# Refining a nanobody against a Peribacillus HTH domain-containing protein

The target is a helix-turn-helix (HTH) domain-containing protein from Peribacillus, and the sequence used here may be just one of its domains.

Target sequence: MGLLVIGIPSTDANERVSAITQALNNEFGIPVETISLFSNLESEDIKKFMKENDSLSIEKRYKLAVTVLFLHYICK

The site is mostly helical and rich in nonpolar side chains. It includes target Glu33, Thr34, Leu37 and Phe38, a later helical stretch bearing Phe70, Ile74 and Cys75, and a loop made of Gly29, Ile30 and Pro31. The binder is a nanobody of 114 residues.

Starting sequence: QVQLVETGGGLVQPGGSLRLSCTASGFTFSGQVVTWYRQAPGKQRELVAVIINSGGLTNYTDSVRGRFTISRDNTKNMVYLQMNSLKPEDTAVYYCNVSKFDSWGQGTQVTVSS

A model of the two together, with the target as the first chain:
């Protein structure tokens, strides 16, 4: 009956990273160009990821995730 | 109203230095992401430097890294761009911007020429 899987999120990690990226841009006023500088990713790759959450390689998603979590923490 | 005013531009020889100032009215820079952009004739506006929050985390586009320094003085409500080792390719109108307000001033002209 309904699988309760403790510790495994029901939401894709990509969706969480995308939501944080969008919050940095929309709520904290951090331009995509700034996220690009800190992540060493191209701005166009970041923009595409926010539209299509599966458009980045695993390595690039990791770089983005680390960057946006860090920026989100210091902007609070 | 929120207003941003850039000052400190001028004519300088290659290798010289200038310090640009950005003054805000209607809000404080503390807690804001502040960015310097520049636009040379016939080119798109490009990011130069950014300073994030009151903790002073900064970053720079590669062409200015090591030569330019962005800083914030919260007691004076000012943001600065110290520009050293200036080159002719640094010639542009420089703007400060707070993205949250999407407001731009007239900018300040920097000209690097013999």
């Amino acid at each position: 009956m309904g699988l309760l899987v403790i510790g495994i999120p029901s939401t894709d990690a990509n969706e969480r990273v995308s939501a944080i990226t969008q919050a940095l841009n929309n709520e904290f006023g951090i331009p995509v160009e700034t996220i690009s500088l800190f992540s060493n990713l191209e701005s166009e790759d970041i923009k595409k990821f926010m539209k299509e959450n599966d458009s980045l390689s695993i390595e690039k998603r990791y770089k983005l995730a680390v960057t946006v979590l860090f920026l989100h923490y210091i902007c609070k | 109203q929120v207003q941003l005013v850039e000052t400190g531009g001028g004519l300088v020889q290659p290798g010289g230095s200038l310090r640009l100032s950005c003054t805000a009215s209607g809000f404080t820079f503390s807690g804001q992401v502040v960015t310097w952009y520049r636009q040379a004739p016939g080119k798109q506006r490009e990011l130069v430097a950014v300073i994030i929050n009151s903790g002073g985390l900064t970053n720079y586009t590669d062409s200015v890294r090591g030569r330019f320094t962005i800083s914030r003085d919260n007691t004076k409500n000012m943001v600065y761009l110290q520009m050293n080792s200036l080159k002719p390719e640094d010639t542009a109108v420089y703007y400060c911007n707070v993205s949250k307000f999407d407001s731009w001033g007239q900018g300040t002209q920097v000209t690097v020429s013999s």

Numbering runs sequentially along each chain and follows no antibody scheme. At the outset, the binder's CDR2 lies against the helices, with Val50 on target Thr34, Ile52 on Phe38, Leu57 on Phe38 and Phe70, and Asn59 on Leu37 and Phe38. Framework Leu47 meets target Glu33, while Val33 of CDR1 and Ser99 of CDR3 reach the target loop.

All structures and binding effects described here are computed predictions, with none measured in the laboratory. Each step places mutations in the current lead, the best binder so far, and is compared with it.

## Step 1: Gly55Ser and Ser99Gly

With Gly55Ser in CDR2 and Ser99Gly in CDR3, the design ranks higher and becomes the current lead. Ser55 brushes target Ile74, where glycine had no lasting contact. Gly99 gives up the serine's hydrogen bond to the target Gly29 backbone and its packing on Gly29 and Pro31, keeping only a light touch on Gly29. These contacts do not readily explain the gain.

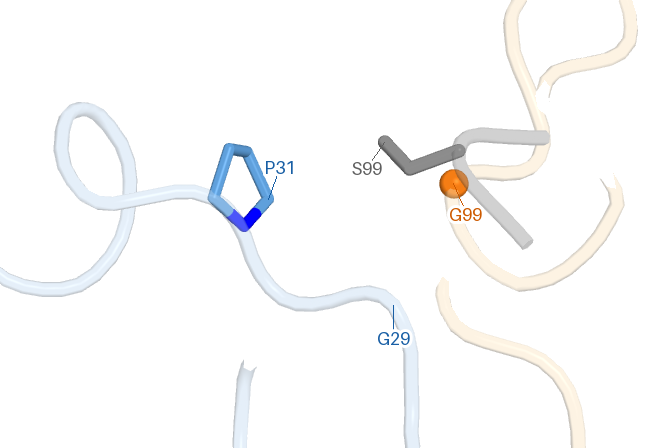
Ser99Gly beside target Gly29 and Pro31, with the old side chain gray, the new one orange and target residues blue. These views use one predicted model apiece and draw its polar contacts as dashes; the text counts only contacts that most of the models share.

## Step 2: Phe29Leu and Lys100Asn

Phe29Leu in CDR1 and Lys100Asn in CDR3 together rank lower, and neither is kept. Binder position 29 makes no consistent target contact with either side chain. Lys100 grazes target Glu27, Phe28 and Gly29, whereas the shorter asparagine grazes only Gly29. Since the interface changes so little, the cost may lie in how CDR1 packs internally.

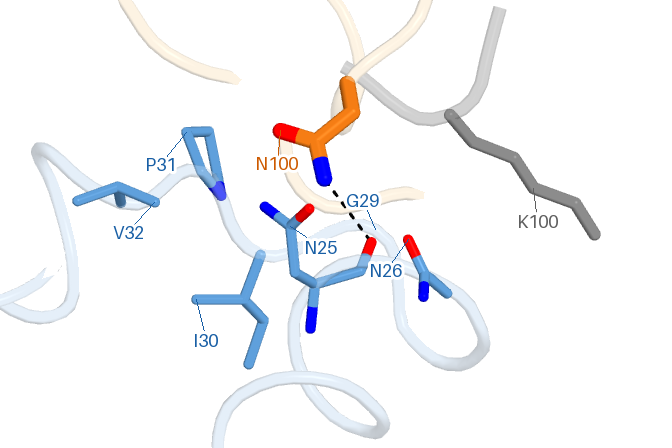
Lys100Asn near target Asn25, Gly29 and Pro31, with the old binder superimposed on the new pose.

## Step 3: Val33Thr and Leu57Tyr

Val33Thr in CDR1 with Leu57Tyr in CDR2 ranks about the same, so the current lead stays. Threonine, shaped much like valine, still rests on target Ile30, and tyrosine adds target Ile74 to leucine's Phe38 and Phe70. Binder Ile52 picks up target Ile30 and binder Asn53 picks up Cys75, but binder Ser54 loses its hydrogen bond to the Ile74 backbone. The gains and the loss may cancel.

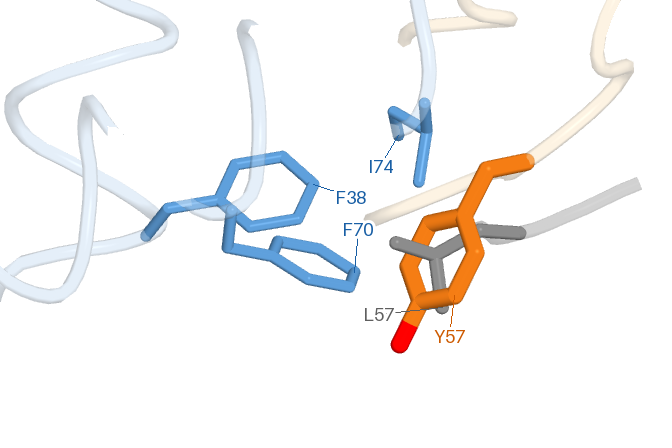
Leu57Tyr with target Phe38, Phe70 and Ile74.

## Step 4: Leu57Tyr and Lys100Asn

Pairing Leu57Tyr with Lys100Asn leaves the ranking essentially unchanged, and the pair is set aside. Tyr57 again spans target Phe38, Phe70 and Ile74. Asn100 hydrogen-bonds to the target Asn25 backbone, and binder Ser55 both packs against target Ile74 and bonds to its backbone. Why these extra contacts bring no benefit is unclear.

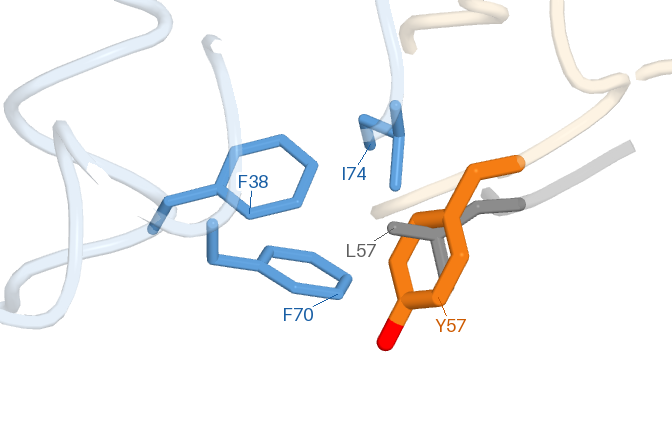
Target Phe38, Phe70 and Ile74 around the binder's Leu57Tyr.

## Step 5: Thr35Val, Ile52Thr and Ser54Ile

Thr35Val in CDR1, combined with Ile52Thr and Ser54Ile in CDR2, ranks far lower and is dropped. The variant cannot be placed reliably on the target, so only the old contacts offer clues. Binder Thr35 skims target Thr34, Ile52 packs against target Phe38 and Ile74, and Ser54 bonds to the Ile74 backbone. Shrinking a hydrophobic contact while removing that bonding hydroxyl plausibly undermines CDR2.

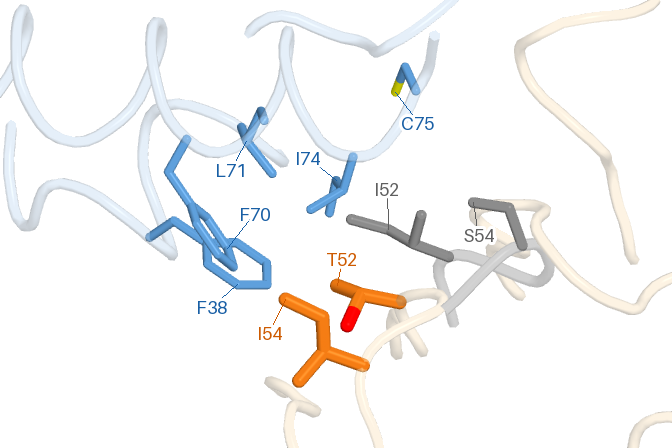
Ile52Thr and Ser54Ile near target Phe38, Ile74 and Cys75.

## Step 6: Ile52Thr and Asn59Asp

The CDR2 mutations Ile52Thr and Asn59Asp rank far lower, with no dependable binding arrangement predicted, and are discarded. Both original residues lean on target Phe38, and Asn59 also meets target Leu37. Threonine offers less nonpolar surface, and aspartate would bring a charge against hydrophobic side chains. Either could be responsible.

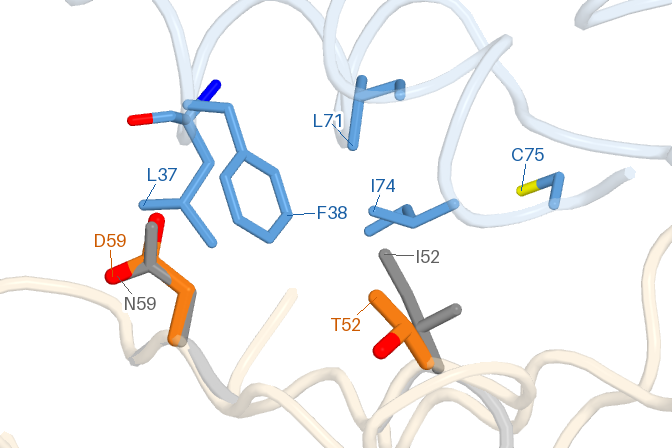
Ile52Thr and Asn59Asp, overlaid on the earlier pose, with target Leu37, Phe38 and Ile74.

## Step 7: Lys100Gly and Phe101Leu

Changing CDR3 by Lys100Gly and Phe101Leu lowers the ranking, and the current lead stands. Of the lysine's faint contacts with target Glu27, Phe28 and Gly29, glycine retains only the last. Position 101 has no regular target partner before or after. A glycine next to binder Gly99 might make the loop too flexible.

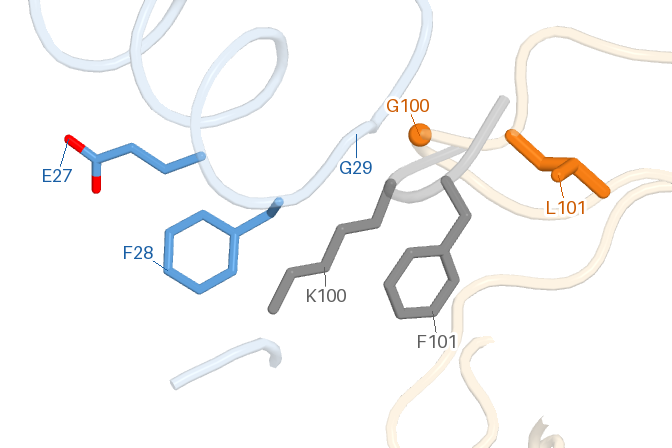
Lys100Gly and Phe101Leu with target Glu27, Phe28 and Gly29.

## Step 8: Ser54Tyr, Leu57Trp and Asn59His

Ser54Tyr, Leu57Trp and Asn59His, all in CDR2, rank much lower and are not retained. The original residues supply a hydrogen bond to the target Ile74 backbone and packing across target Leu37, Phe38 and Phe70. No convincing complex emerges for the variant, perhaps because so many larger rings crowd a face that already lies close to the helices.

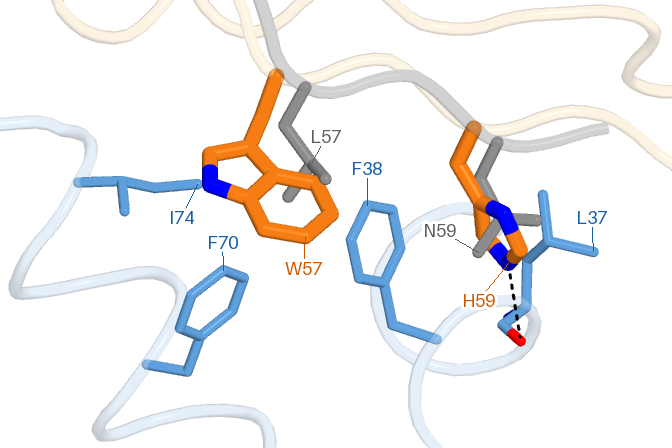
Leu57Trp and Asn59His with target Leu37, Phe38, Phe70 and Ile74.

## Step 9: Val33Thr and Lys100Asn

Together, Val33Thr and Lys100Asn rank higher, and both enter the current lead. Thr33 keeps the packing on target Ile30, and Asn100 only brushes target Gly29. Binder Ile52 trades target Ile74 for Ile30, binder Asn53 gains target Cys75, and binder Ser54 loses its bond to Ile74.

Neither mutation improved the ranking with its earlier partners, so the benefit seems to depend on context. A similar CDR2 shift appears in step 3 without a gain, so that shift cannot be the whole explanation.

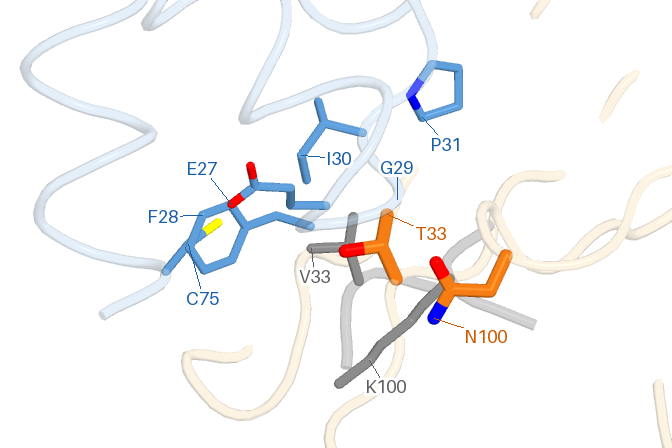
Lys100Asn and Val33Thr near target Glu27 through Pro31 and Cys75.

## Step 10: Leu57Val and Asn100Phe

The variant carrying Leu57Val and Asn100Phe ranks lower and is set aside. Valine still meets target Phe38 and Ile74 but no longer reaches Phe70. Phe100 packs along target Glu27, Phe28 and Gly29, where asparagine made little contact, and binder Ile52 regains Ile74. Reaching Phe70 may matter more than this added packing, though the mutations are not tested separately.

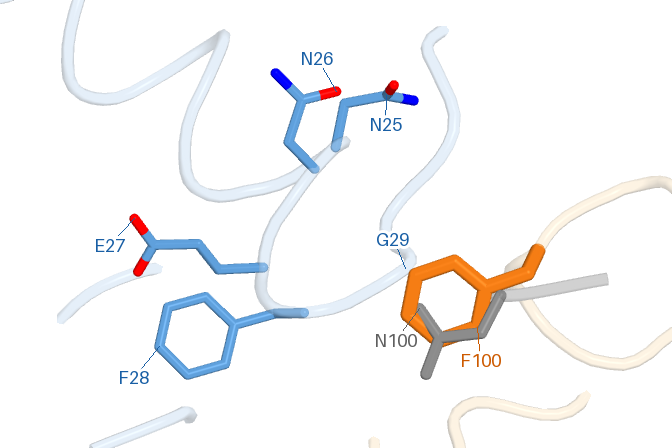
Asn100Phe alongside target Asn25 through Gly29.

## Step 11: Asn53Phe, Thr58Trp and Asn59Val

With Asn53Phe, Thr58Trp and Asn59Val in CDR2, the design ranks far lower and is dropped, its position on the target unresolved. In the current lead, Asn53 rests on target Cys75, Asn59 on target Leu37 and Phe38, and Thr58 has no stable contact. Bulky rings might distort CDR2, or branched valine might fit poorly where asparagine sits.

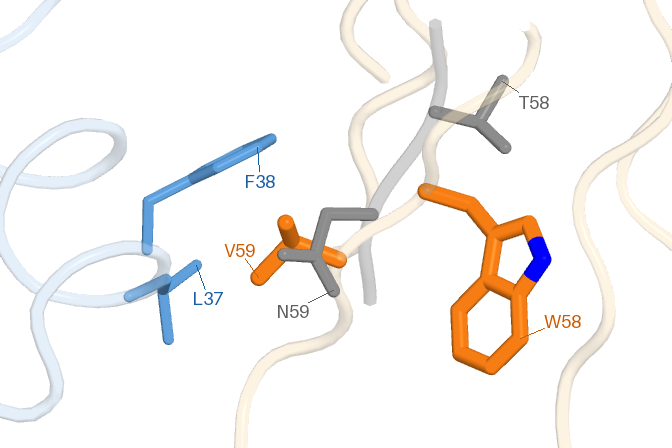
Asn59Val and Thr58Trp with target Leu37 and Phe38.

## Step 12: Thr35Trp, Leu57Phe and Asn100Arg

Thr35Trp, Leu57Phe and Asn100Arg, one in each CDR, rank far below the current lead, which is kept. The modelled complex is too uncertain to read. Beforehand, Leu57 covers target Phe38, Phe70 and Ile74, Asn100 skims target Gly29, and Thr35 just reaches target Pro31 and Thr34. Tryptophan may be too large for that last gap.

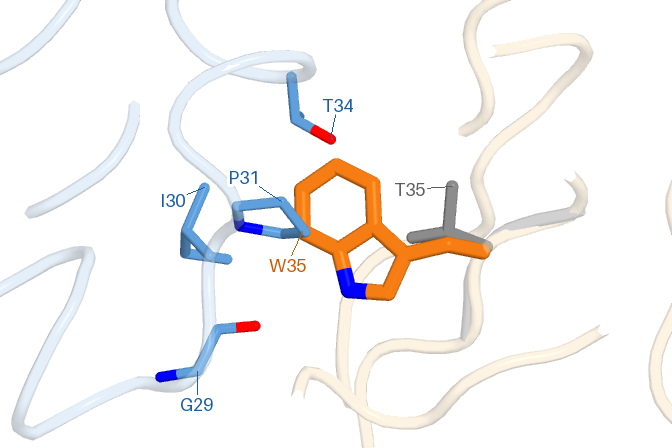
Thr35Trp, superimposed on the earlier pose, beside target Gly29, Ile30, Pro31 and Thr34.

## Step 13: Thr33Phe and Asn59Ile

Thr33Phe plus Asn59Ile ranks much lower, yields no trustworthy pose and goes no further. Phenylalanine puts a large ring where compact threonine meets target Ile30. Isoleucine looks a natural partner for target Leu37 and Phe38, but its branched shape may not reproduce the fit of asparagine's flat amide.

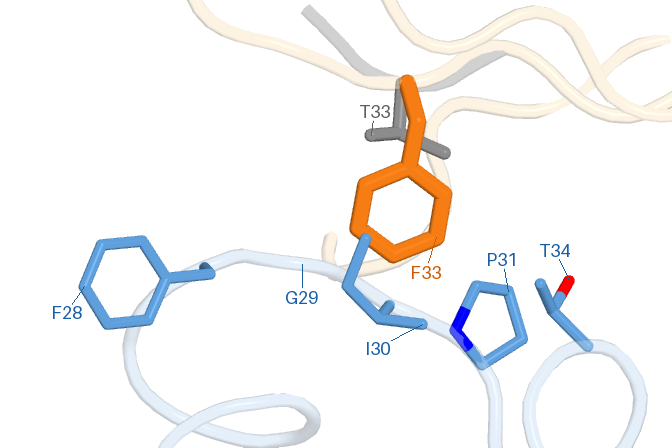
Thr33Phe, overlaid on the earlier pose, with target Phe28, Ile30, Pro31 and Thr34.

## Step 14: Thr33His and Thr58Ile

Introducing Thr33His and Thr58Ile gives a design that ranks lower and is not adopted. Histidine keeps target Ile30, adds Pro31 and Thr34, and hydrogen-bonds to Thr34, while position 58 remains without a steady partner. However, binder Leu47, Ile52 and Asn53 lose their packing on target Thr34, Ile30 and Cys75, respectively. The larger ring appears to gain its contacts at its neighbors' expense.

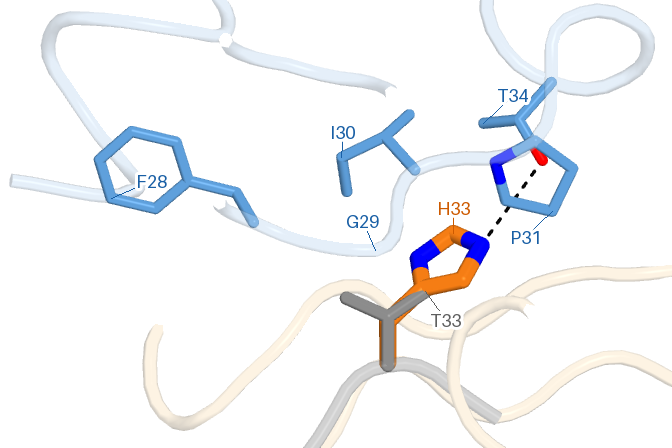
Thr33His near target Ile30, Pro31 and Thr34.

## Step 15: Val50Asn, Leu57Pro and Asn59Ile

Val50Asn, Leu57Pro and Asn59Ile rank far lower as a set and are discarded, with no credible placement on the target. The replaced CDR2 residues together cover target Thr34, Leu37, Phe38, Phe70 and Ile74. Asparagine makes position 50 polar, and proline restricts the backbone at 57, so much of this packing is probably disturbed at once.

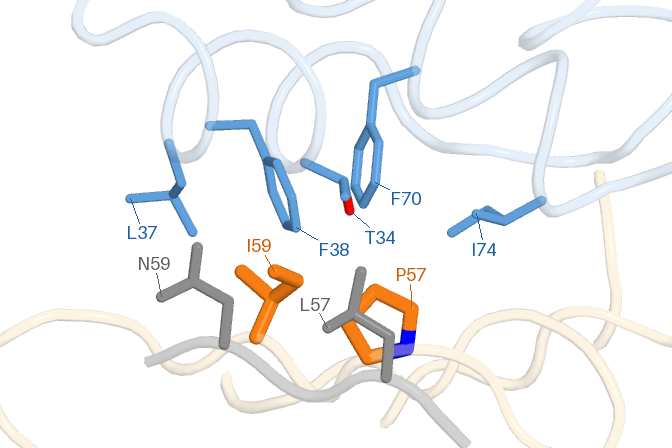
Leu57Pro and Asn59Ile with target Thr34, Leu37, Phe38, Phe70 and Ile74.

## Step 16: Asn53Gly, Leu57Tyr and Phe101Leu

With Asn53Gly, Leu57Tyr and Phe101Leu, the binder ranks higher and becomes the current lead. Tyr57 covers target Phe38, Phe70 and Ile74 as leucine did, Leu101 makes no lasting contact, and Gly53 merely grazes target Cys75. Around them, binder Ile52 gains target Ile74 and Cys75, and binder Ser54 hydrogen-bonds to the target Lys76 backbone.

Removing the side chain at 53 may let CDR2 settle closer to the helix end. Leu57Tyr and Phe101Leu brought no gain in earlier combinations, but nothing here isolates any single mutation.

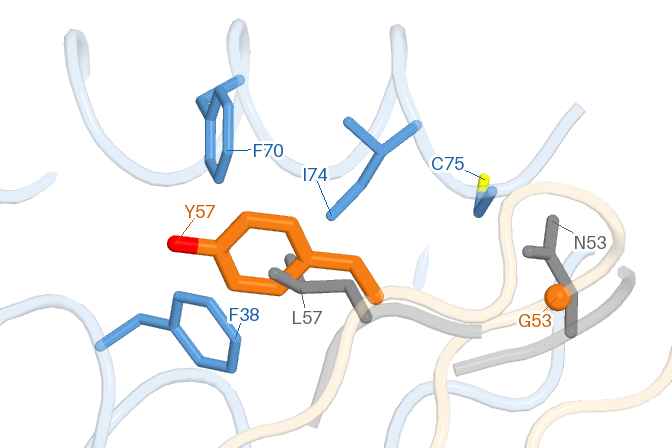
Leu57Tyr and Asn53Gly with target Phe38, Phe70, Ile74 and Cys75.

## Step 17: Ile52Leu and Ser55Val

Ile52Leu with Ser55Val ranks lower, leaving the current lead in place. Leucine holds target Phe38 and Cys75 but loses Ile30 and Ile74, suggesting that shape matters here as well as hydrophobicity. Valine lacks the hydroxyl of Ser55, loses its hydrogen bond to the target Ile74 backbone, and hardly contacts that residue. The bond from binder Ser54 to target Lys76 also disappears.

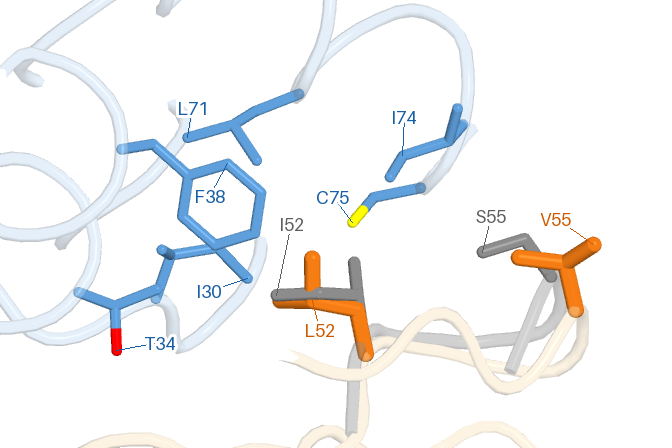
Ile52Leu and Ser55Val among target Ile30, Phe38, Ile74 and Cys75.

## Step 18: Ser54Glu and Asn59Tyr

The combination of Ser54Glu and Asn59Tyr ranks far lower and is dropped, with no well-defined complex predicted. Glutamate replaces the small hydrogen-bonding partner of the target Lys76 backbone with a long, charged chain. Tyrosine may need more room than asparagine has against target Leu37 and Phe38.

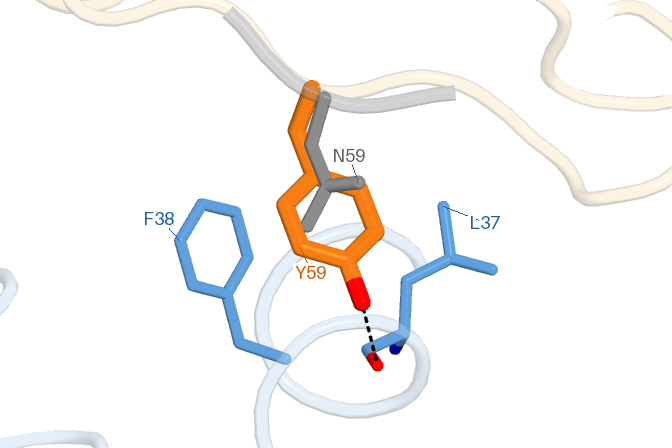
Asn59Tyr beside target Leu37 and Phe38.

## Step 19: Gly53Gln and Asn59Arg

Gly53Gln and Asn59Arg rank far lower, and neither is kept. Gln53 packs against target Phe28 and Cys75 and bonds to the Phe28 backbone, while binder Ile52 loses Cys75. Arg59 still meets target Leu37 and Phe38. The contacts hardly account for so large a drop, though holding a charge against these nonpolar residues could be costly.

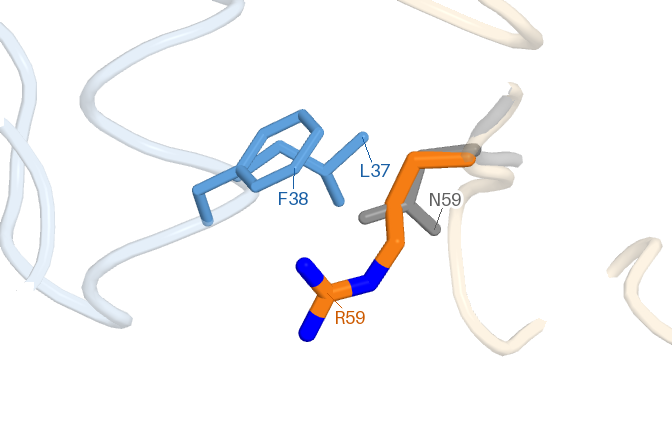
Asn59Arg beside target Leu37 and Phe38.

## The final design

The best design is the one from step 16. It carries Val33Thr, Asn53Gly, Gly55Ser, Leu57Tyr, Ser99Gly, Lys100Asn and Phe101Leu and ranks far higher than the start, with an interface predicted at moderate confidence.

Final sequence: QVQLVETGGGLVQPGGSLRLSCTASGFTFSGQTVTWYRQAPGKQRELVAVIIGSSGYTNYTDSVRGRFTISRDNTKNMVYLQMNSLKPEDTAVYYCNVGNLDSWGQGTQVTVSS

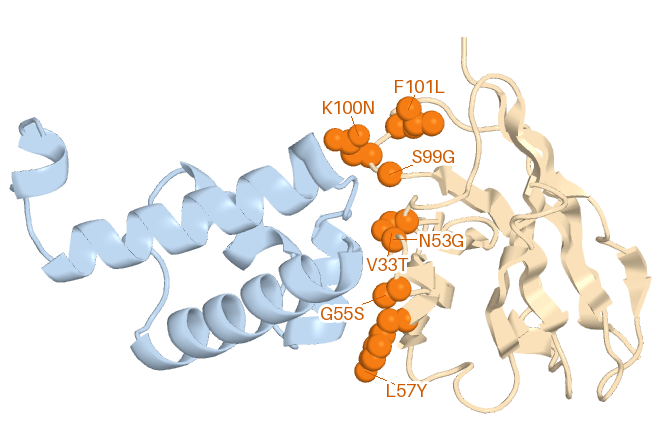
The whole final complex, with the target pale blue, the binder pale orange and side chains that differ from the start as orange spheres.

## What this target wants from a binder

The predictions favor an interface carried by CDR2. Isoleucine at binder position 52 bridges target Ile30, Phe38, Ile74 and Cys75, and tyrosine or leucine at 57 has the reach to cover Phe38, Phe70 and Ile74. Small residues suit the turn between them, with glycine at 53 and serines at 54 and 55 that bond to the target Lys76 and Ile74 backbones. Asparagine is favored at 59, against target Leu37 and Phe38: every variant replacing it ranks far lower, although each carries other mutations too.

Around this core, binder Leu47 and Val50 cover target Glu33 and Thr34, a compact threonine or valine at 33 meets target Ile30, and Asn100 can bond to the target Asn25 backbone.

The predictions disfavor designs with rings at binder position 33, replacements for Thr35 or Ile52, larger side chains at 54 and 55, or valine or proline at 57, all judged in combination with other changes. Extra contacts alone do not ensure stronger predicted binding, and a new side chain seems most useful when it lets the rest of CDR2 stay close to the helices.